Biochemist: The target is the ribosomal silencing factor RsfS from Salinispira pacifica.

Target sequence: MSENMSEQMNEQEIHREAVKNTARFMDEIKLEDVVTLDFQGKSSITDYYIIATVNSYGQLRGAVKRLHEYFYQQQIDCRGGKKQSEEDNWTLLDCDYFIIHLMTKEARAFYDLEKLWFEAERLETGA

Starting binder: QSEYEEEIEEAQKEAEAGNLEEAIELMIKVLVKIQDDEDDDEDIREARRLLPPLMGKAIKEAIALQAQ

Predicted structure:
Amino acid sequence: MSENMSEQMNEQEIHREAVKNTARFMDEIKLEDVVTLDFQGKSSITDYYIIATVNSYGQLRGAVKRLHEYFYQQQIDCRGGKKQSEEDNWTLLDCDYFIIHLMTKEARAFYDLEKLWFEAERLETGA
Amino acid sequence: QSEYEEEIEEAQKEAEAGNLEEAIELMIKVLVKIQDDEDDDEDIREARRLLPPLMGKAIKEAIALQAQ
């Protein structure tokens, strides 16, 4: 009996690669300081966060549009960000097994979300 | 009272019970819903304004407890 490695990546491996590819895409479109957190089952609502800084409302709007287009092409279900305001400093996209946090520099420093889950594993994305 | 306000209240009850990480996660899910809601209802705008400061308070409290 042979192992069925070429037919199947398990769902975890598929999700992990999708998250890594998404983080690379976010870096390619010039979102700043892209960080990926792997909760390894510790979060009740998701498996990963991807956190990035937006430097302007224009960048936020463009990034949300490009991310939704990217996810459509990748067949990743994603919700969030349809209603944006210039006053928003923390925008969320929920892609089921990962959540994207787009934050202004000031909000990212103020809320300090990454410190709360400091012990979560950081994924190496090559970005 | 909007459905978002009820969900926020539920998350605050979790925070009061000491379940700060669960409260934060609930608030994140609510914020995603609010930001995906294209309605410009006054109740939605109020919930949208209210939620981030509450999340920030819960986050800072959770971080403070980690340091103990």
């Amino acid at each position: 009996m042979s192992e069925n490695m070429s037919e199947q990546m398990n769902e975890q491996e598929i999700h992990r690669e999708a998250v890594k590819n998404t983080a690379r895409f976010m870096d390619e479109i010039k979102l700043e300081d892209v960080v990926t957190l792997d909760f390894q089952g510790k979060s009740s609502i998701t498996d990963y966060y991807i956190i990035a800084t937006v430097n302007s409302y224009g960048q936020l709007r463009g990034a949300v549009k490009r991310l939704h287009e990217y996810f459509y092409q990748q067949q990743i279900d994603c919700r969030g960000g349809k209603k944006q305001s210039e006053e928003d400093n923390w925008t969320l996209l929920d892609c089921d097994y990962f959540i994207i946090h787009l934050m202004t520099k000031e909000a990212r420093a103020f809320y300090d979300l990454e410190k709360l889950w400091f012990e979560a594993e950081r994924l190496e994305t090559g970005a | 009272q909007s459905e978002y306000e009820e969900e926020i209240e539920e998350a605050q009850k979790e925070a009061e019970a000491g379940n700060l990480e669960e409260a934060i996660e609930l608030m994140i899910k609510v914020l995603v819903k609010i930001q995906d809601d294209e309605d410009d209802d006054e109740d939605i705008r109020e919930a949208r304004r209210l939620l981030p400061p509450l999340m920030g308070k819960a986050i800072k409290e959770a971080i403070a407890l980690q340091a103990q």

Structural biologist: The structures and binding outcomes here are all predictions, with no measured affinities behind them.

Biochemist: What does E to L at binder position 25 do?

Structural biologist: Computed binding stays about level, so the starting design remains the running best. E25, in helix 2, hydrogen-bonds to the target's S43 and S44 and rests against I45. Leucine keeps only the I45 contact, which suggests that those hydrogen bonds are dispensable here.

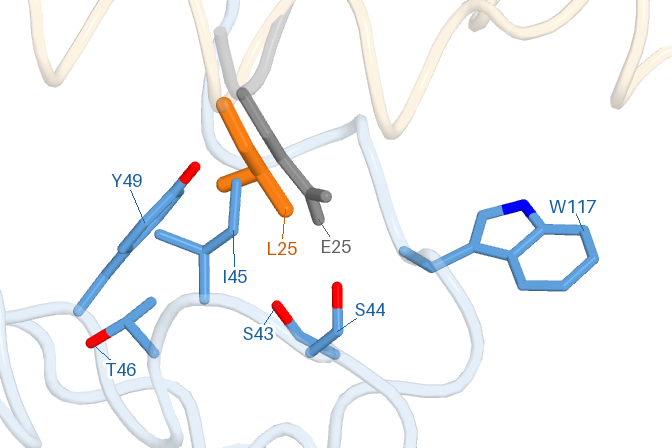
E to L at position 25 near target S43, S44 and I45, with the old side chain gray, the new one orange and the target's residues blue. Each close-up shows one of several predicted models, with close polar atoms joined by dashes; a bond that most other predictions lack is treated as absent in the text.

Biochemist: And P to F at position 52?

Structural biologist: That comes out ahead in the prediction and becomes the running best. The proline, in helix 3, only grazes the target's Y111, whereas phenylalanine lies against W90. Binder residues E21, I24 and E25 also gain contacts around target L116 and W117, though R48 loses K83. Longer reach probably helps, and removing a proline may steady the helix.

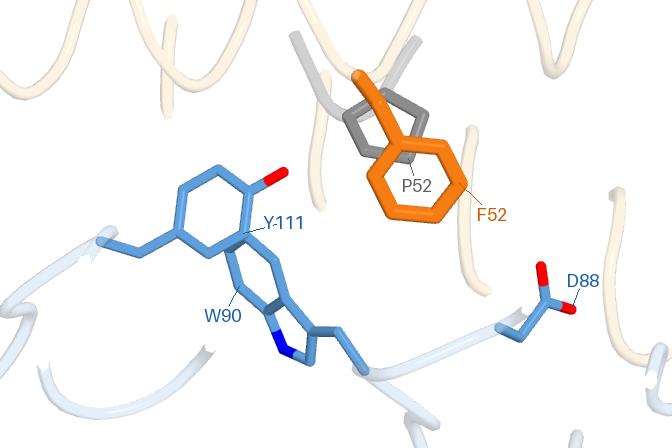
P to F at position 52, with target D88, W90 and Y111.

Biochemist: What about E to G at position 25, Q to K at 35 and A to K at 62 together?

Structural biologist: Computed binding goes down sharply, and the mutations are dropped. No reliable bound arrangement emerges, so I cannot describe new contacts. The binder gives up E25's side chain and that of Q35, which hydrogen-bonds to the target backbone at W90 and L92. Glycine may also weaken helix 2, but no single mutation can be blamed.

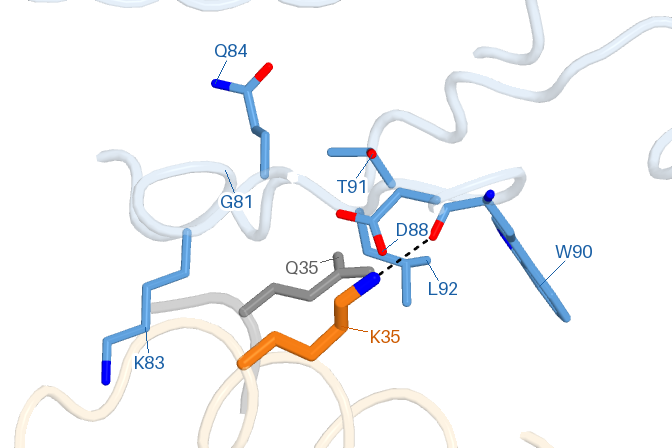
Q to K at position 35, with target G81, K83, W90 and L92.

Biochemist: How does A to I at position 62 fare alone?

Structural biologist: It is predicted to be very harmful, so alanine stays. A62, in helix 3, just brushes the target's L116. Isoleucine makes fuller contact there, while the binder's E25 loses W117. The contacts hardly explain so large a drop, though a bigger side chain might disturb how the helix sits.

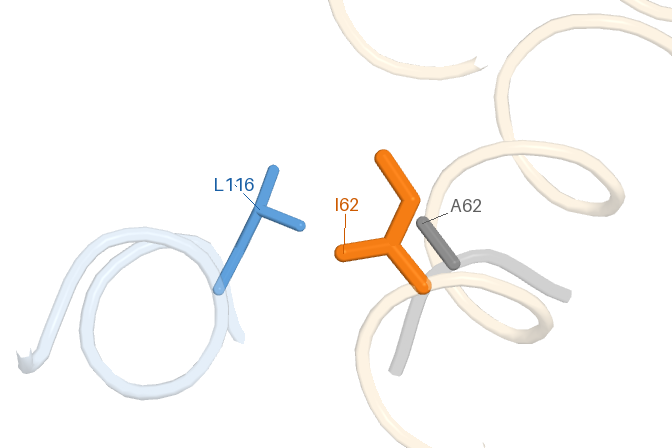
A to I at position 62, beside target L116.

Biochemist: And Q to I at position 66?

Structural biologist: This falls far behind in the prediction and is discarded. Q66, near the end of helix 3, hydrogen-bonds to the backbone of target L116. Isoleucine touches L116 and F118 but cannot make that bond, and the binder's E25 and D36 lose contact with W117 and R79, respectively. I infer that the polar link is worth more than added hydrophobic surface.

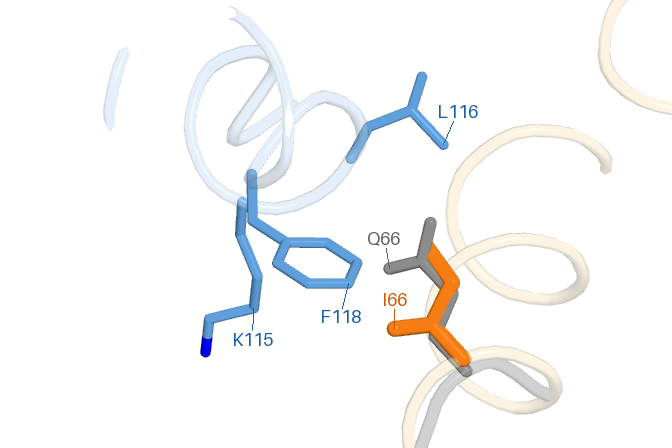
Q to I at position 66, with target K115, L116 and F118.

Biochemist: What happens with I to Y at position 28, I to W at 63 and Q to I at 66?

Structural biologist: The combination is computed to be strongly unfavorable, and the running best stands. I28 touches target I45, while tyrosine also reaches Y49, W90, L92, I99 and H101, hydrogen-bonding to Y49. W63 meets K115 and L116 just as I63 does. However, the hydrogen bonds from binder position 66 to L116 and from E25 to S43 and S44 disappear. Since the mutation at 66 is very harmful by itself in the prediction, the other two cannot be judged.

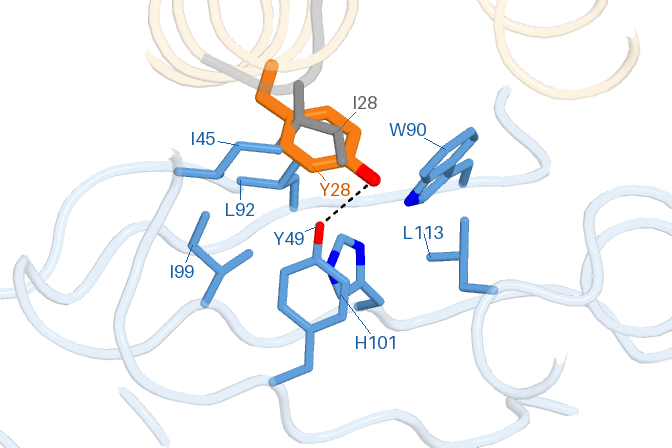
I to Y at position 28, among target I45, Y49, W90, L92, I99 and H101.

Biochemist: Next come E to R at position 6, E to I at 21 and R to Q at 48.

Structural biologist: Computed binding goes up, and all three enter the running best. Position 6, in helix 1, has no lasting target contact either way. In helix 2, E21 touches target W117, and isoleucine covers L116 as well, a sensible match for that hydrophobic patch. In helix 3, Q48 gives up arginine's salt bridge to target D88 and scarcely reaches it. The binder's I34 and D37 also gain backbone hydrogen bonds to K83. Any of these mutations could contribute, since none is isolated.

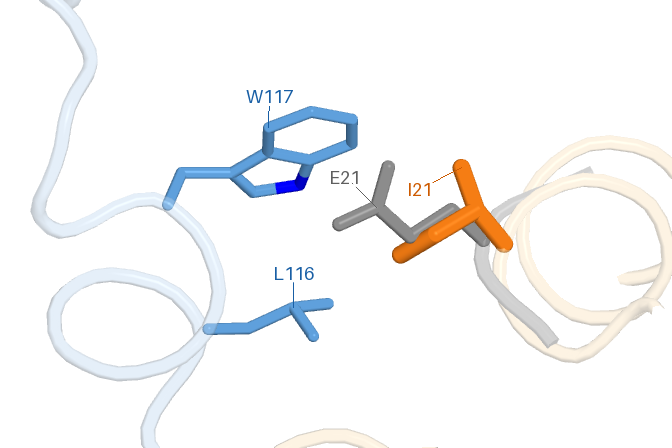
E to I at position 21, with target L116 and W117.

Biochemist: How about I to V at position 24, V to I at 30 and F to R at 52?

Structural biologist: Together they are predicted to be harmless, but bring no gain and are not kept. V24 retains isoleucine's contact with target L116, and position 30 stays off the interface. R52 still lies along target W90, and adds hydrogen bonds to N89 and Y111. An aromatic ring therefore seems optional at 52, at least in this combination.

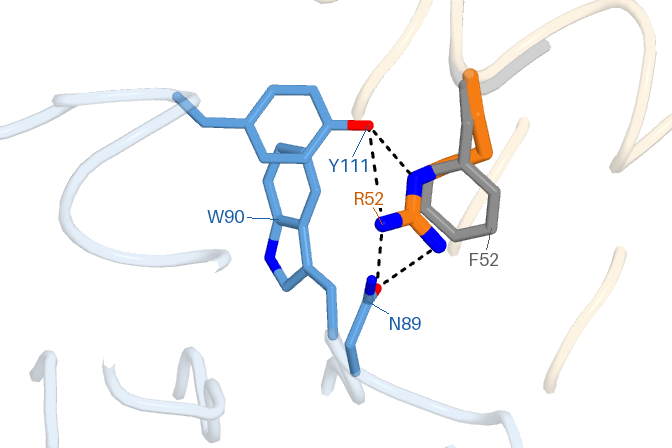
F to R at position 52, with target N89, W90 and Y111.

Biochemist: And Q to D at position 35, A to W at 62 and I to H at 63?

Structural biologist: That set comes out far behind in the prediction and is set aside. The shorter D35 bonds to the target backbone at G81, K82 and K83, losing glutamine's links to W90 and L92. W62 leans more on target L116 than alanine does. H63 keeps K115 and L116 and adds a hydrogen bond to the Y111 backbone, but the binder's Q66 loses its bond to L116. Those lost backbone links are plausible causes, though the mutations cannot be separated.

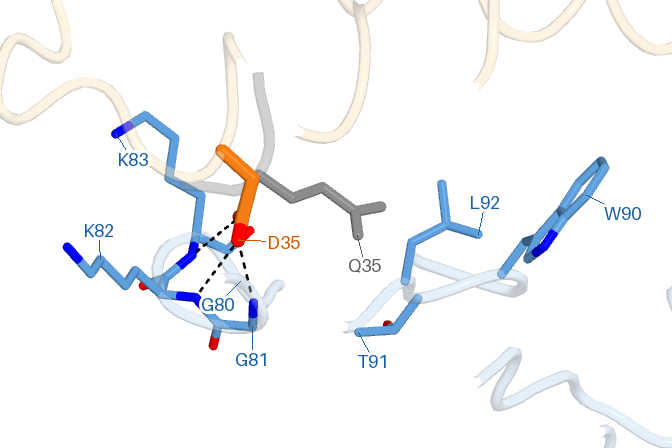
Q to D at position 35, with target G81, K82, K83, W90 and L92.

Biochemist: What follows from I to R at position 24, I to T at 44 and M to F at 55?

Structural biologist: A large fall in computed binding, so none is carried forward. R24 keeps target L116 and adds a salt bridge to E119. T44 hydrogen-bonds to target K83, which isoleucine only skims, and F55 meets W90 as methionine does. Meanwhile the binder's I21 loses W117, and I34 and D37 lose their backbone bonds to K83. The new polar contacts may come at the expense of the existing fit.

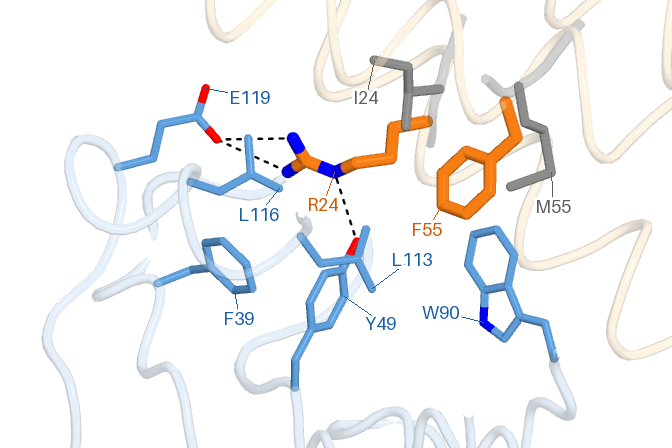
I to R at position 24 and M to F at position 55, with target W90, L116 and E119.

Biochemist: What does Q to L at position 35 do on its own?

Structural biologist: It is computed to be unfavorable, so glutamine stays. Leucine preserves the main-chain pairing with target G81 and K82 and sits against T91 and L92, but cannot hydrogen-bond to the backbone of W90 and L92. This step isolates the position and suggests that the amide's bonds to that strand matter.

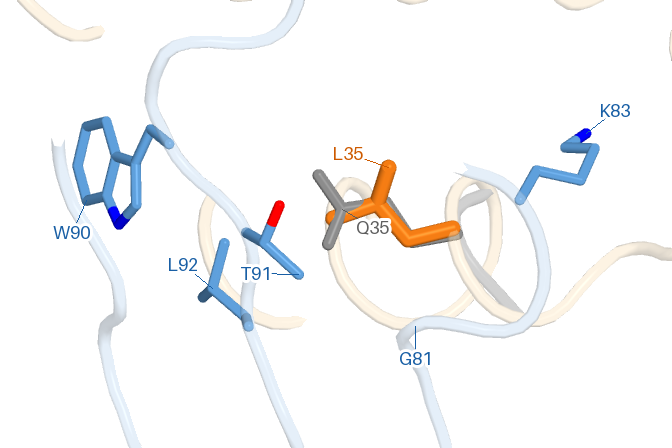
Q to L at position 35, with target G81, W90, T91 and L92.

Biochemist: And E to W at position 25?

Structural biologist: Computed binding goes down, and glutamate is retained. Tryptophan touches target I45 but loses the bonds to S43 and S44. Leucine loses them too without a predicted penalty, albeit in the starting design, so the ring's bulk is the likelier problem.

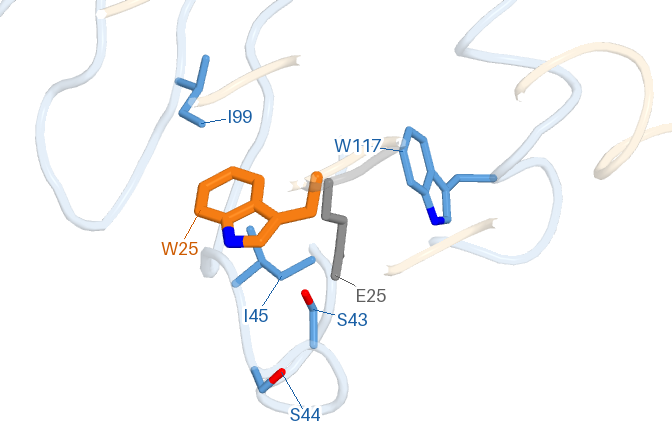
E to W at position 25, with target S43, S44 and I45.

Biochemist: How does F to W at position 52 compare?

Structural biologist: It comes out about even in the prediction, so phenylalanine remains. Either ring rests on target W90, and the binder's M55 picks up Y111. Extra ring area appears to add little.

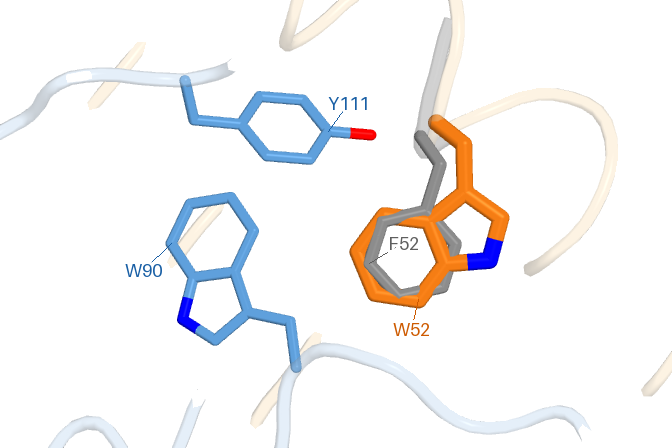
F to W at position 52, with target W90 and Y111.

Biochemist: What about D to N at position 39?

Structural biologist: The mutation is predicted to be harmless, and the running best is unchanged. This loop residue hydrogen-bonds to target K83 through its own backbone in both versions, which probably explains why removing the charge matters so little.

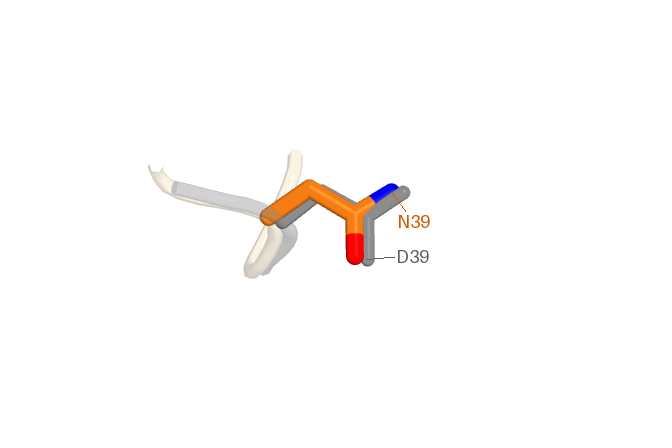
D to N at position 39, with no target residue close enough to be drawn.

Biochemist: And D to E at position 36, D to G at 39 and I to L at 59?

Structural biologist: They are predicted to be very harmful together and are dropped. D36 nestles against target R79, G80 and K82, with a hydrogen bond to the G80 backbone and a salt bridge to K82. The longer E36 pairs with R79 instead and brings its negative charge near target D94. The binder's K29 loses its salt bridge to D94, and I34 and Q35 lose backbone bonds to K83 and K82. G39 keeps its bond to K83, while L59 holds Y111 but trades L116 for L113. Charge repulsion is one plausible cause, without proof from a single mutation.

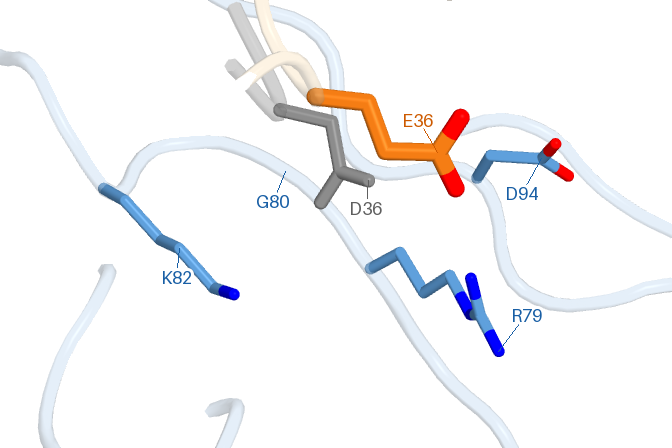
D to E at position 36, with target R79, G80, K82 and D94.

Biochemist: What happens with V to A at position 32, F to K at 52 and M to L at 55?

Structural biologist: Computed binding holds roughly steady, and the mutations are not adopted. A32 keeps target L92 but loses valine's contacts with R79 and D94. K52 leaves W90 and hydrogen-bonds to N89, while L55 stays on W90. The binder's I28 and L31 gain H101 and W90, respectively, which may offset the losses.

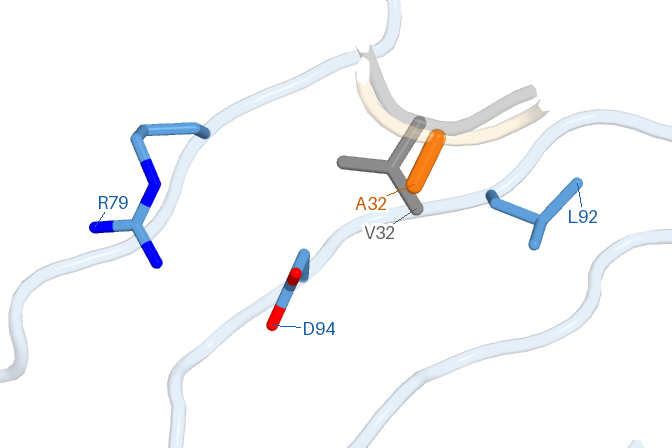
V to A at position 32, with target R79, L92 and D94.

Biochemist: Which design is best overall?

Structural biologist: The one with E to R at position 6, E to I at 21, R to Q at 48 and P to F at 52. It comes out far ahead of the start in the prediction, with a confidently modelled interface.

Final binder: QSEYEREIEEAQKEAEAGNLIEAIELMIKVLVKIQDDEDDDEDIREAQRLLFPLMGKAIKEAIALQAQ

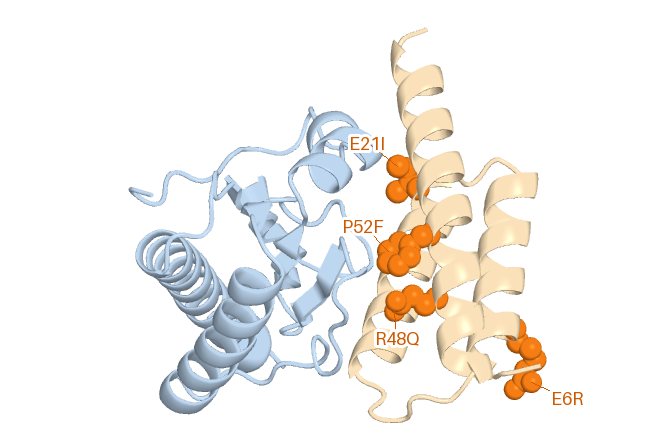
The whole final complex, with the target pale blue, the binder pale orange and side chains that differ from the start shown as orange spheres.

Biochemist: So what does this target want from a binder?

Structural biologist: The predictions favor hydrophobic coverage from helices 2 and 3, held by polar links to the target's backbone. Binder I21, I24, I59 and I63 gather around target L116, while I28, L31 and V32 cover L92. M55 and F52 meet W90, although position 52 also accepts tryptophan and, alongside other mutations, arginine or lysine.

They favor glutamine at 35, bonding to the W90 and L92 backbone, and at 66, bonding to L116. Aspartate at 36 and the neighboring binder backbone engage the target's G80 to K83 loop, and look worth preserving.

They argue against hydrophobic replacements for either glutamine, tryptophan at 25, enlarging A62 and, more tentatively, placing an acid near target D94. Extra contacts alone do not reliably improve predicted binding.